# Shaping a minibinder against a flavobacterial cytochrome c

The starting design was a 68-residue, three-helix minibinder that laid its second and third helices across a largely helical face of cytochrome c from Flavobacteriia. All structures and binding outcomes described here were predicted, and none was measured.

Target sequence: MKTSNKIVLLLTIISAIFFTSCNENKPKEKEVVKKEADFSMMENSTMGDDNRVSLKLNPMQKEHQLMNMRDHLDAVQNIVLLLSEEKYDEASKIAYTRLGSTTEMKLMCASFGNKDFENLGLKFHESADKMSEVFKSGDKNKSLKALSNTMNLCVQCHATYRQ

Starting binder: DEEAIEEVKKVIKEELKKLEEAGVNSEEVKEIFISLLKLKEQWPGYSVKQFINLIKLIVKVVLKEKKK

Predicted starting complex, target first:
Amino acid sequence: MKTSNKIVLLLTIISAIFFTSCNENKPKEKEVVKKEADFSMMENSTMGDDNRVSLKLNPMQKEHQLMNMRDHLDAVQNIVLLLSEEKYDEASKIAYTRLGSTTEMKLMCASFGNKDFENLGLKFHESADKMSEVFKSGDKNKSLKALSNTMNLCVQCHATYRQ
Amino acid sequence: DEEAIEEVKKVIKEELKKLEEAGVNSEEVKEIFISLLKLKEQWPGYSVKQFINLIKLIVKVVLKEKKK
């Protein structure tokens, strides 16, 4: 009777099947990473239905512009983080220095050889200057409106042009 | 891509419900969320995680001021 209870208890513990769940996580993680690595191949080949105007960038210009666009989004995220911490003066500095109409940004906009794209880029960077000034007021609603205006210009550029 | 866009839409709907339940109705936030969704649609190479973080941070901006 005592040995029968040990055997039943041991089988119950084993059939609890807690280890079967652990095997599923590792293979899926590797497959997700593999799909992310293949993403750049899709970028090169699968955008055939894109009706946007090509800027006809060479490979170095494409990489530079992609880095600039990621940097712009990172700046927006930092701005929103700073606004969430009520650090409006710091958000103003980020907007001016990372998104505004600096000499570097004006030269970059002029470098693409497309006047309409250059003008839209300058309009975006000028809106960031206005947004920076609005942040200095510390007014949440005005600051979110200025952010909305600047982001709408991001949308207009991406809706019209491609690399 | 379609999965990523649907995830962003889902998070936007959830976060807007949080604002509505808190009594916040902000057209500026809605405009920002629409722009974020359009940007994700126009550039599928951007990280979905970054867009989701940004949406949640914007809600934090709005709700933090109301809390104080």
């Amino acid at each position: 009777m005592k040995t029968s209870n040990k055997i039943v208890l041991l089988l119950t513990i084993i059939s609890a099947i807690f280890f079967t769940s652990c095997n599923e996580n590792k293979p899926k993680e590797k497959e997700v990473v593999k799909k992310e690595a293949d993403f750049s191949m899709m970028e090169n080949s699968t955008m055939g239905d894109d009706n946007r105007v090509s800027l006809k960038l060479n490979p170095m210009q494409k990489e530079h512009q992609l880095m600039n666009m990621r940097d712009h989004l990172d700046a927006v995220q930092n701005i929103v983080l700073l606004l969430s911490e009520e650090k409006y003066d710091e958000a103003s500095k980020i907007a001016y220095t990372r998104l505004g109409s600096t000499t570097e940004m004006k030269l970059m906009c002029a470098s693409f050889g497309n006047k309409d794209f250059e003008n839209l880029g300058l309009k975006f960077h000028e809106s960031a200057d206005k947004m920076s000034e609005v942040f200095k007021s510390g007014d949440k609603n005005k600051s979110l409106k200025a952010l909305s205006n600047t982001m709408n210009l991001c949308v207009q550029c991406h809706a019209t042009y491609r690399q | 891509d379609e999965e990523a866009i649907e995830e962003v839409k889902k998070v936007i709907k959830e976060e807007l419900k949080k604002l509505e339940e808190a009594g916040v109705n902000s057209e500026e936030v809605k405009e920002i969320f629409i722009s974020l969704l359009k940007l994700k649609e126009q550039w599928p190479g951007y990280s979905v995680k970054q867009f989701i973080n940004l949406i949640k941070l914007i809600v934090k901006v709005v709700l933090k001021e109301k809390k104080k």

On binder helix 2, Ile32, Leu36 and Leu39 followed the target helix from Leu144 to His158. In the binder's connecting loop, Trp43 and Tyr46 rested near target Met69, while Leu54, Leu57, Ile58 and Val61 of helix 3 covered the surface around target Val80.

## The two contact helices and their edges

The first variant combined Lys38Tyr, Pro44Met and Ile58Phe. Lys38 had touched target Val155 and Ile58 target Val80, while Pro44 had no consistent partner. The modelled interaction got weaker. Tyr38 added target Ala159 and Phe58 reached target Leu144 and Leu147, but the binder shifted and its Ile32 lost those same leucines. The phenyl ring may have competed for occupied space.

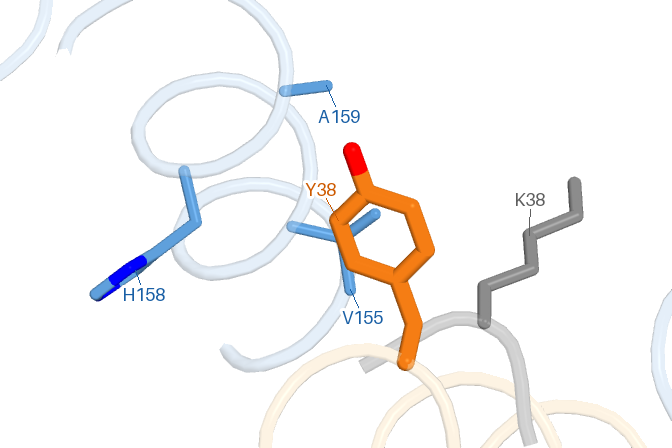
Lys38Tyr, with the old side chain in gray, the new one in orange, and target Val155, His158 and Ala159 in blue. Only one of the repeated predictions is pictured each time, with dashes for its possible hydrogen bonds; the text follows the consensus of the predictions, so the two can differ.

Glu28Asp and Glu65Gln altered one glutamate lying against target Leu144 and Lys145 and another salt-bridged to target Lys140. Predicted stability was essentially unchanged. In a shifted pose, Asp28 kept only Lys145, the Lys140 bridge disappeared, and binder Glu31 lost its bridge to Lys145, suggesting that these charge pairs contributed little.

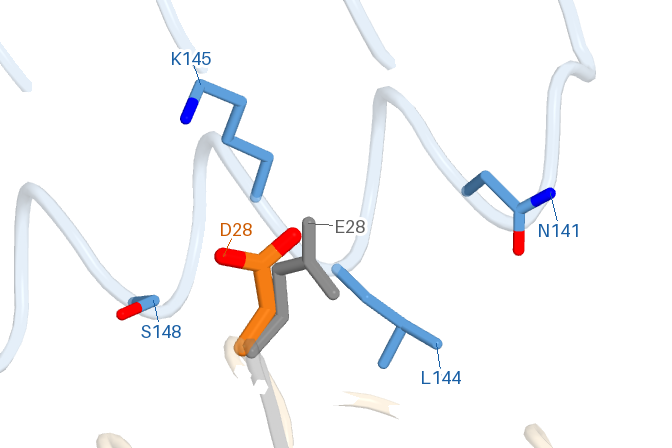
Glu28Asp near target Leu144 and Lys145, with the old binder overlaid on the new pose.

Next came Leu36Ile, Phe51Ile and Lys68His, at residues that had rested on target Met151, rested on Leu73 and grazed Glu86, respectively. The modelled interaction held about level. The binder moved, both isoleucines only brushed their partners, and His68 had no regular contact, so close packing at these sites seemed dispensable.

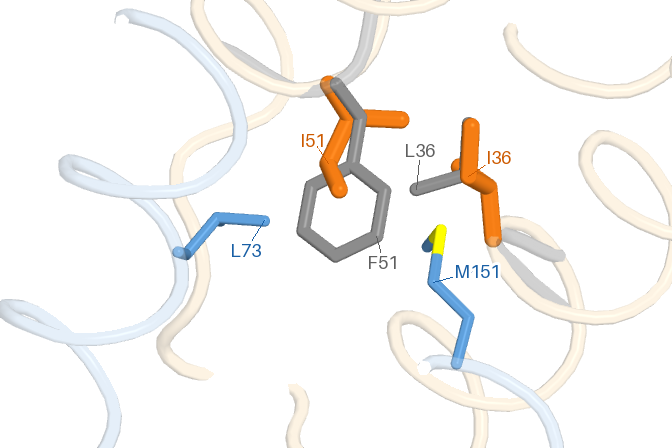
Leu36Ile and Phe51Ile beside target Met151 and Leu73, with the old binder superimposed on the new pose.

Gln42Met, Leu57Ala and Val62Ile were tried together. Gln42 had leaned on target His158, Leu57 had covered target Val80 and Leu81, and Val62 had skimmed target Lys140 and Leu144. The set was predicted to destabilize the complex severely. No reliable pose emerged, so lost hydrophobic cover from Leu57 was only a plausible guess at the cause.

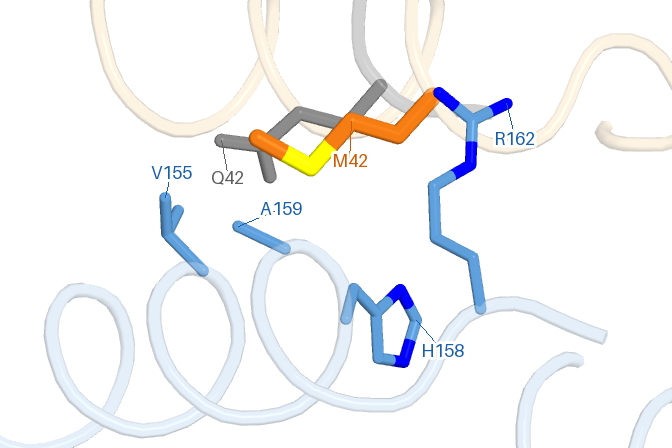
Gln42Met with target Val155, His158, Ala159 and Arg162.

Still on the starting design, Gln42Leu and Ile58Leu replaced side chains facing target His158 and Val80, respectively. The modelled interaction got stronger, and this became the working design. Leu42 kept His158 and added target Ala159, while Leu58 stayed on Val80. Extra nonpolar packing at 42 or a better shape at 58 could have been responsible.

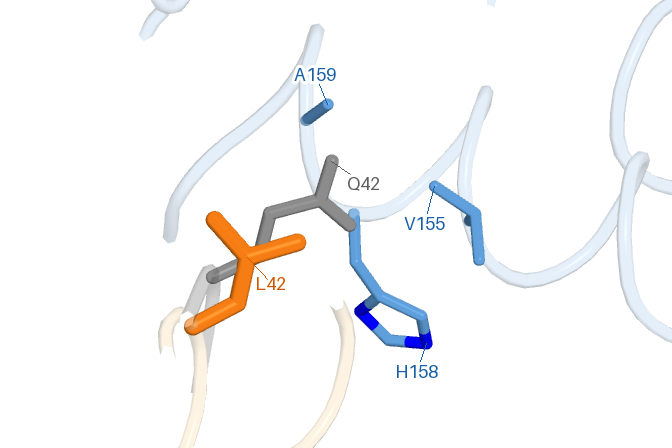
Gln42Leu with target Val155, His158 and Ala159.

Lys13Arg changed a helix 1 residue with no lasting contact, and Ile32Met one that sat on target Leu147 and Ser148. Predicted stability hardly moved, and the pair was set aside. In the shifted pose, Arg13 touched target Phe39 and formed a salt bridge with target Glu43, while Met32 spread to target Leu144 and Met151. The contacts did not explain the lack of gain.

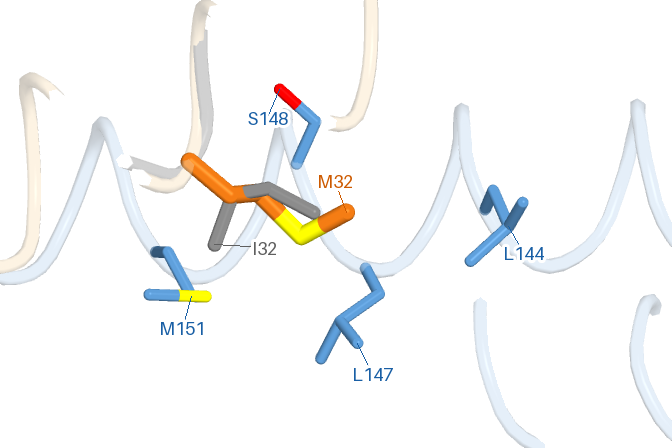
Ile32Met among target Leu144, Leu147, Ser148 and Met151, with the old binder overlaid on the new pose.

## The connecting loop and the surface around target His158

Lys13Arg and Phe51Ile returned alongside Gly45Glu. Of the old residues, only Phe51 had a regular partner, target Leu73. This variant was predicted to stabilize the complex and became the working design. Arg13 paired with target Glu43, Glu45 lay against target Leu66, and Ile51 grazed Leu73. Hydrogen bonds also formed from the binder's Leu42 backbone to target Arg52 and from binder Asn53 to target Gln77. Only Gly45Glu was new, but it may have needed its companions.

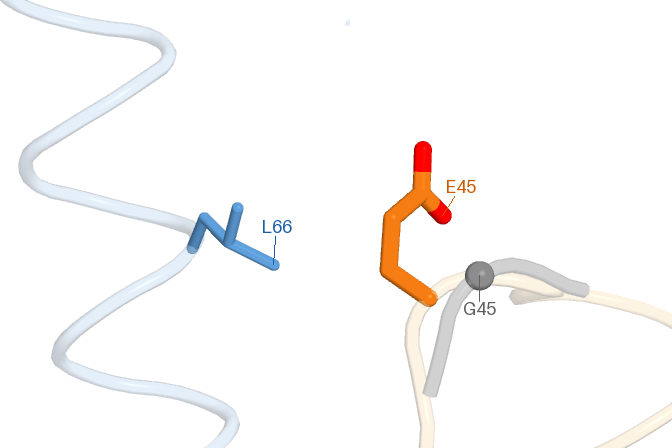
Gly45Glu beside target Leu66, with the old binder superimposed on the new pose.

Glu27Trp, Tyr46Thr and Leu54Trp followed. Glu27 had formed a salt bridge with target Lys35; Tyr46 had touched target Met69 and Leu73 and hydrogen-bonded to His158; Leu54 had nestled among target Leu73, Val76, Gln77 and Val80. The modelled interaction got much weaker. Trp27 found no partner, Thr46 kept only Leu73, and Trp54 lost Val80. Binder Leu36 and Leu39 also lost packing, as though the bulk at 54 or the gap at 46 had unseated helix 2.

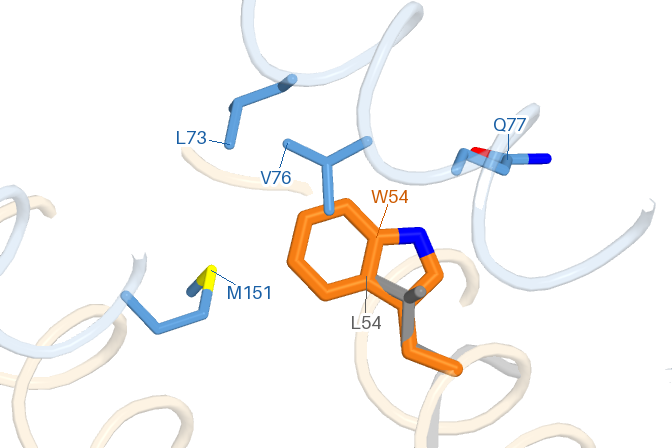
Leu54Trp among target Leu73, Val76, Gln77 and Met151, with the old binder overlaid on the new pose.

Lys38Trp, Leu39Trp and Val62Trp put indole rings on both contact helices. Lys38 had touched target Val155, Leu39 had sat against target Cys154, Val155 and His158, and Val62 had lightly met target Lys140 and Leu144. A large destabilization was predicted. The binder could not be placed with confidence; crowding, perhaps at the well-enclosed position 39, was a reasonable suspicion.

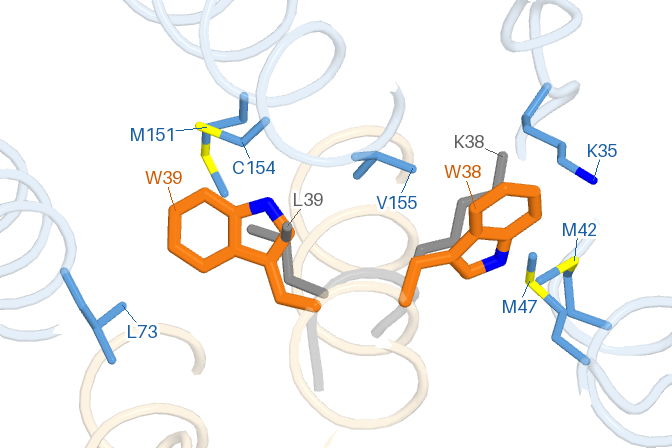
Leu39Trp and Lys38Trp with target residues including Met151, Cys154 and Val155.

Another variant carried Leu36Phe, Glu41Arg and Leu42Val. Leu36 had contacted target Met151, Glu41 had hydrogen-bonded to target Ser45, and Leu42 had touched target Met47, His158 and Ala159 while its backbone bonded to Arg52. The modelled interaction became far weaker. Phe36 kept Met151 and Arg41 met Met47, but Val42 retained only His158. The shorter, β-branched valine may have fitted poorly, although its effect was not isolated.

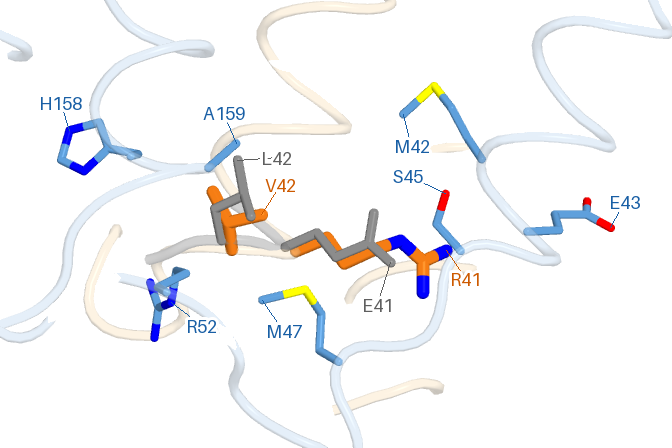
Leu42Val and Glu41Arg near target Ser45, Met47, Arg52, His158 and Ala159.

Ile34Glu and Lys49Glu, both at positions without steady contacts, accompanied Trp43Phe, where the indole had touched target Leu66, His158 and Gln163. Together they were predicted to destabilize the complex. Phe43 traded Gln163 for target Met69, binder Glu45 left Leu66, and binder Tyr46 lost its hold on His158. The loop's altered seating could account for this, as could the added negative charge.

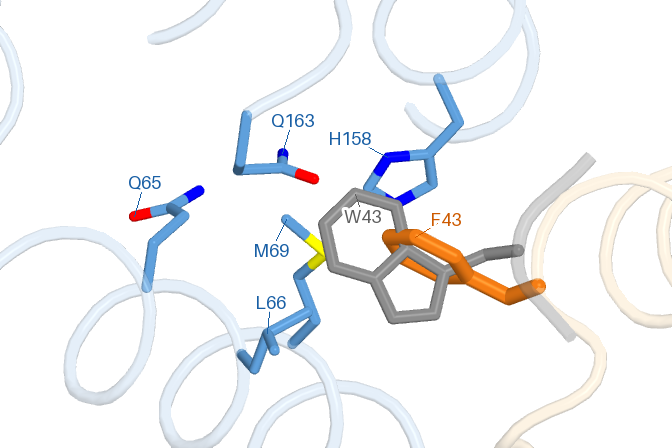
Trp43Phe among target Leu66, Met69, His158 and Gln163.

Tyr46Phe removed the hydroxyl from the residue hydrogen-bonded to target His158, and Ile51Tyr enlarged one that just reached target Leu73. The result was a weaker modelled interaction. Phe46 lay on target Met69, Arg70 and Leu73 but lost His158, Tyr51 made no lasting contact, and binder Asn53 lost its bond to target Gln77. This suggested, without proving, that the hydroxyl helped anchor the loop.

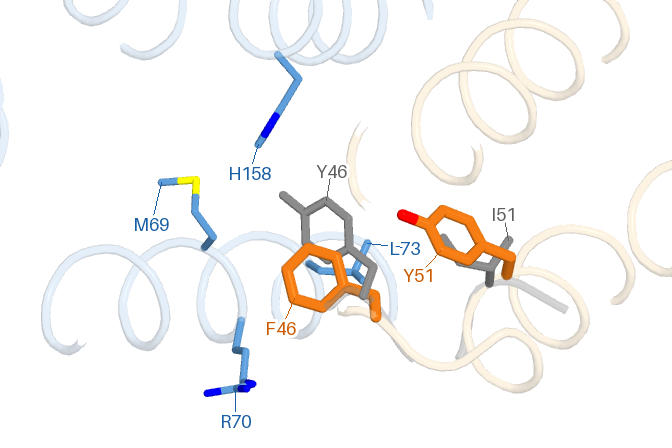
Tyr46Phe and Ile51Tyr with target Met69, Arg70, Leu73 and His158.

## The polar rim and the loop aromatics

Glu6Val and Lys64Asn changed residues with no steady target partner in the working design. Predicted stability stayed much the same. Val6 remained off the interface and Asn64 only skimmed target Glu86 and Lys140, presumably too lightly to matter.

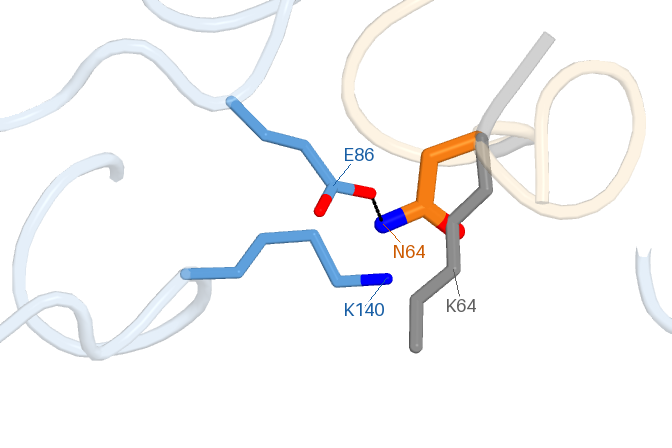
Lys64Asn near target Glu86 and Lys140, with the old binder overlaid on the new pose.

Leu16Ser, Glu28Asp and Ser35Asp came next. Leu16 had touched target Phe39, Glu28 target Leu144 and Lys145, and Ser35 target Met151, with a hydrogen bond to target Asn152. The modelled interaction was about as strong as before. Ser16 kept its partner and Asp35 moved to target Val155. Asp28 gained a salt bridge to Lys145 as binder Glu31 lost its own, possibly an even exchange.

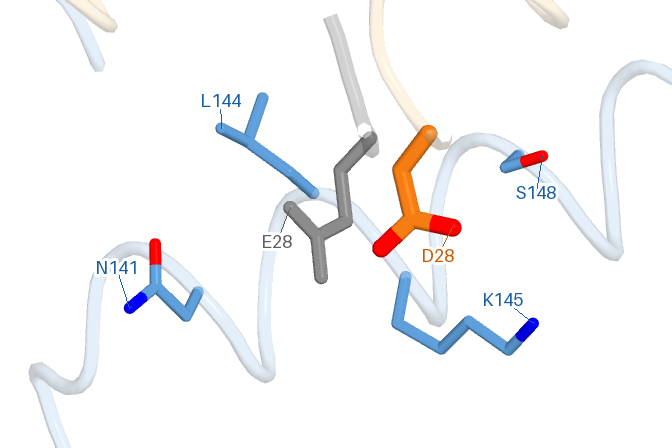
Glu28Asp with target Asn141, Leu144, Lys145 and Ser148.

Trp43Tyr and Tyr46Met replaced both loop aromatics. Trp43 had contacted target Leu66, His158 and Gln163, and Tyr46 target Met69, Leu73 and His158. The pair was predicted to destabilize the complex. Tyr43 took over hydrogen bonding to His158, but Met46 held only Leu73 and binder Glu45 came off Leu66. A bond from position 43 apparently could not replace the original arrangement of rings.

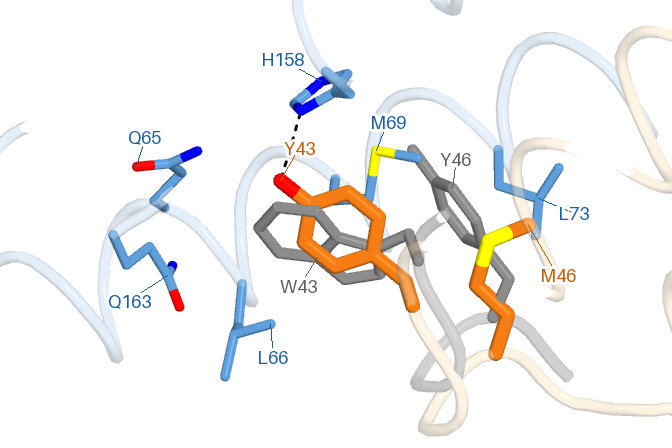
Trp43Tyr and Tyr46Met among target Leu66, Met69, Leu73, His158 and Gln163.

Asn25Asp and Lys64Leu altered loop residues that had no persistent contacts. There was little change in predicted stability, so the working design stood. Asp25 stayed clear of the target, while Leu64 touched target Ser84 and Glu86 and bonded through its backbone to target Lys140. This polar edge probably offered leucine little hydrophobic burial.

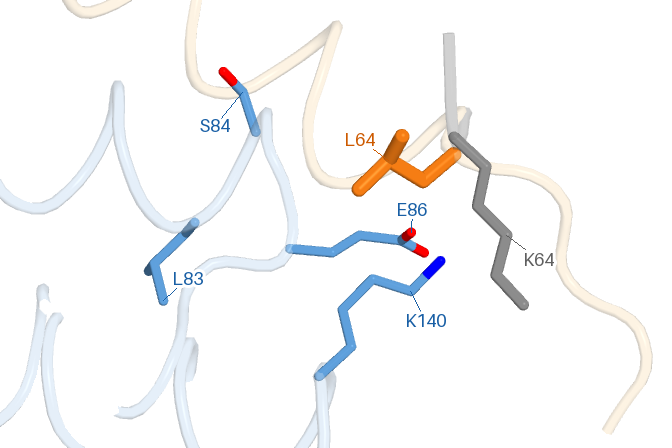
Lys64Leu beside target Leu83, Ser84, Glu86 and Lys140.

## The nonpolar surface around target Leu73 and Met151, and its flank

Ile32Met was then combined with Gln50Thr and Leu54Ile. Ile32 had touched target Leu147 and Ser148, Gln50 target Leu73 and Gln77, and Leu54 target Leu73, Val76, Gln77 and Val80. The modelled interaction got stronger, and all three were carried forward. Met32 added target Leu144 and Met151, Thr50 kept its partners, and Ile54 gave up Val80, while binder Ile51 and Asn53 settled onto Leu73 and Gln77. Since Met32 had appeared earlier without a gain, reseating of helix 3 may have contributed.

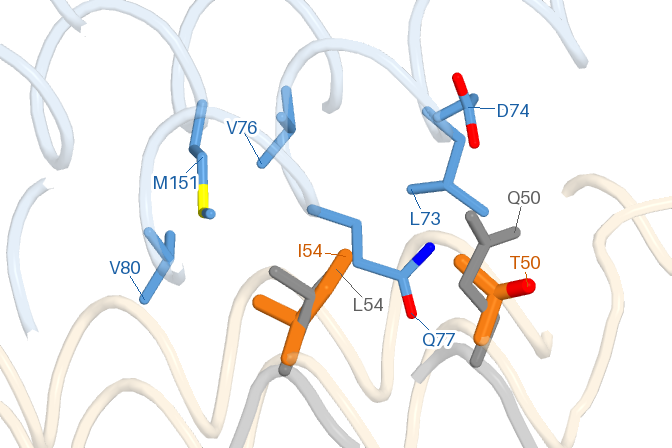
Leu54Ile and Gln50Thr with target Leu73, Val76, Gln77 and Val80.

On that working design came Glu41Ile, Trp43Phe and Lys66Val. Glu41 had brushed target Ser45, Thr46 and Met47, Trp43 had contacted target Leu66, Met69, His158 and Gln163, and Lys66 had no regular partner. Predicted stability was about equal, and the substitutions were not kept. Ile41 rested on Met47, Phe43 lost only Gln163, and Val66 stayed free. A smaller ring at 43 thus seemed tolerable in this setting.

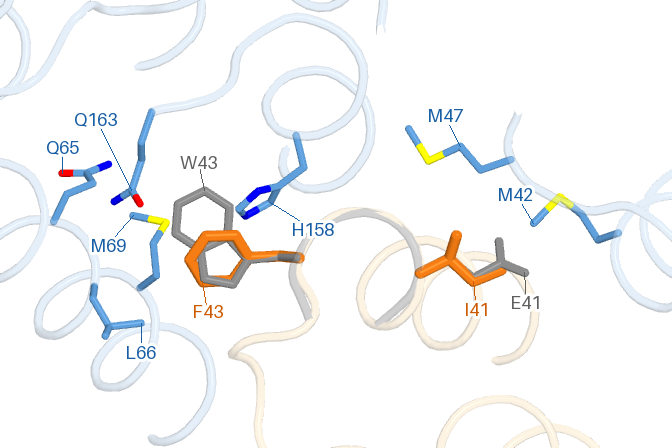
Trp43Phe and Glu41Ile near target Met47, Leu66, Met69, His158 and Gln163.

## The interface as a whole

The best design carried Lys13Arg, Ile32Met, Gln42Leu, Gly45Glu, Gln50Thr, Phe51Ile, Leu54Ile and Ile58Leu, and its modelled interaction was far stronger than that of the starting design.

Final binder: DEEAIEEVKKVIREELKKLEEAGVNSEEVKEMFISLLKLKELWPEYSVKTIINIIKLLVKVVLKEKKK

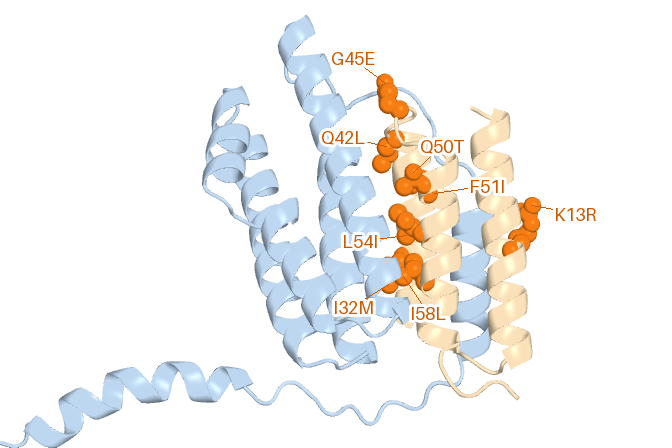
The final complex, with the target in pale blue, the binder in pale orange and the side chains that differ from the start as orange spheres.

Because substitutions always came in groups, preferences at single positions remained inferences. The predictions favored medium-sized nonpolar side chains on both contact helices: binder Met32, Leu36, Leu39 and Leu42 along target Leu144 to Ala159, and binder Ile54, Leu57, Leu58 and Val61 along target Leu73 to Ser84. In the loop, they favored an aromatic ring at 43 and a tyrosine at 46 able to hydrogen-bond to target His158. Around this core, the preferred design set Arg13 against target Glu43, Glu45 against target Leu66, and polar Thr50 and Asn53 against target Gln77.

Reworking the binder's rim at 28, 64 or 65 brought no predicted benefit. The predictions disfavored combinations that put large aromatics at helix positions 36, 38, 39, 54, 58 or 62, shortened Leu42 or Leu57, or replaced Tyr46.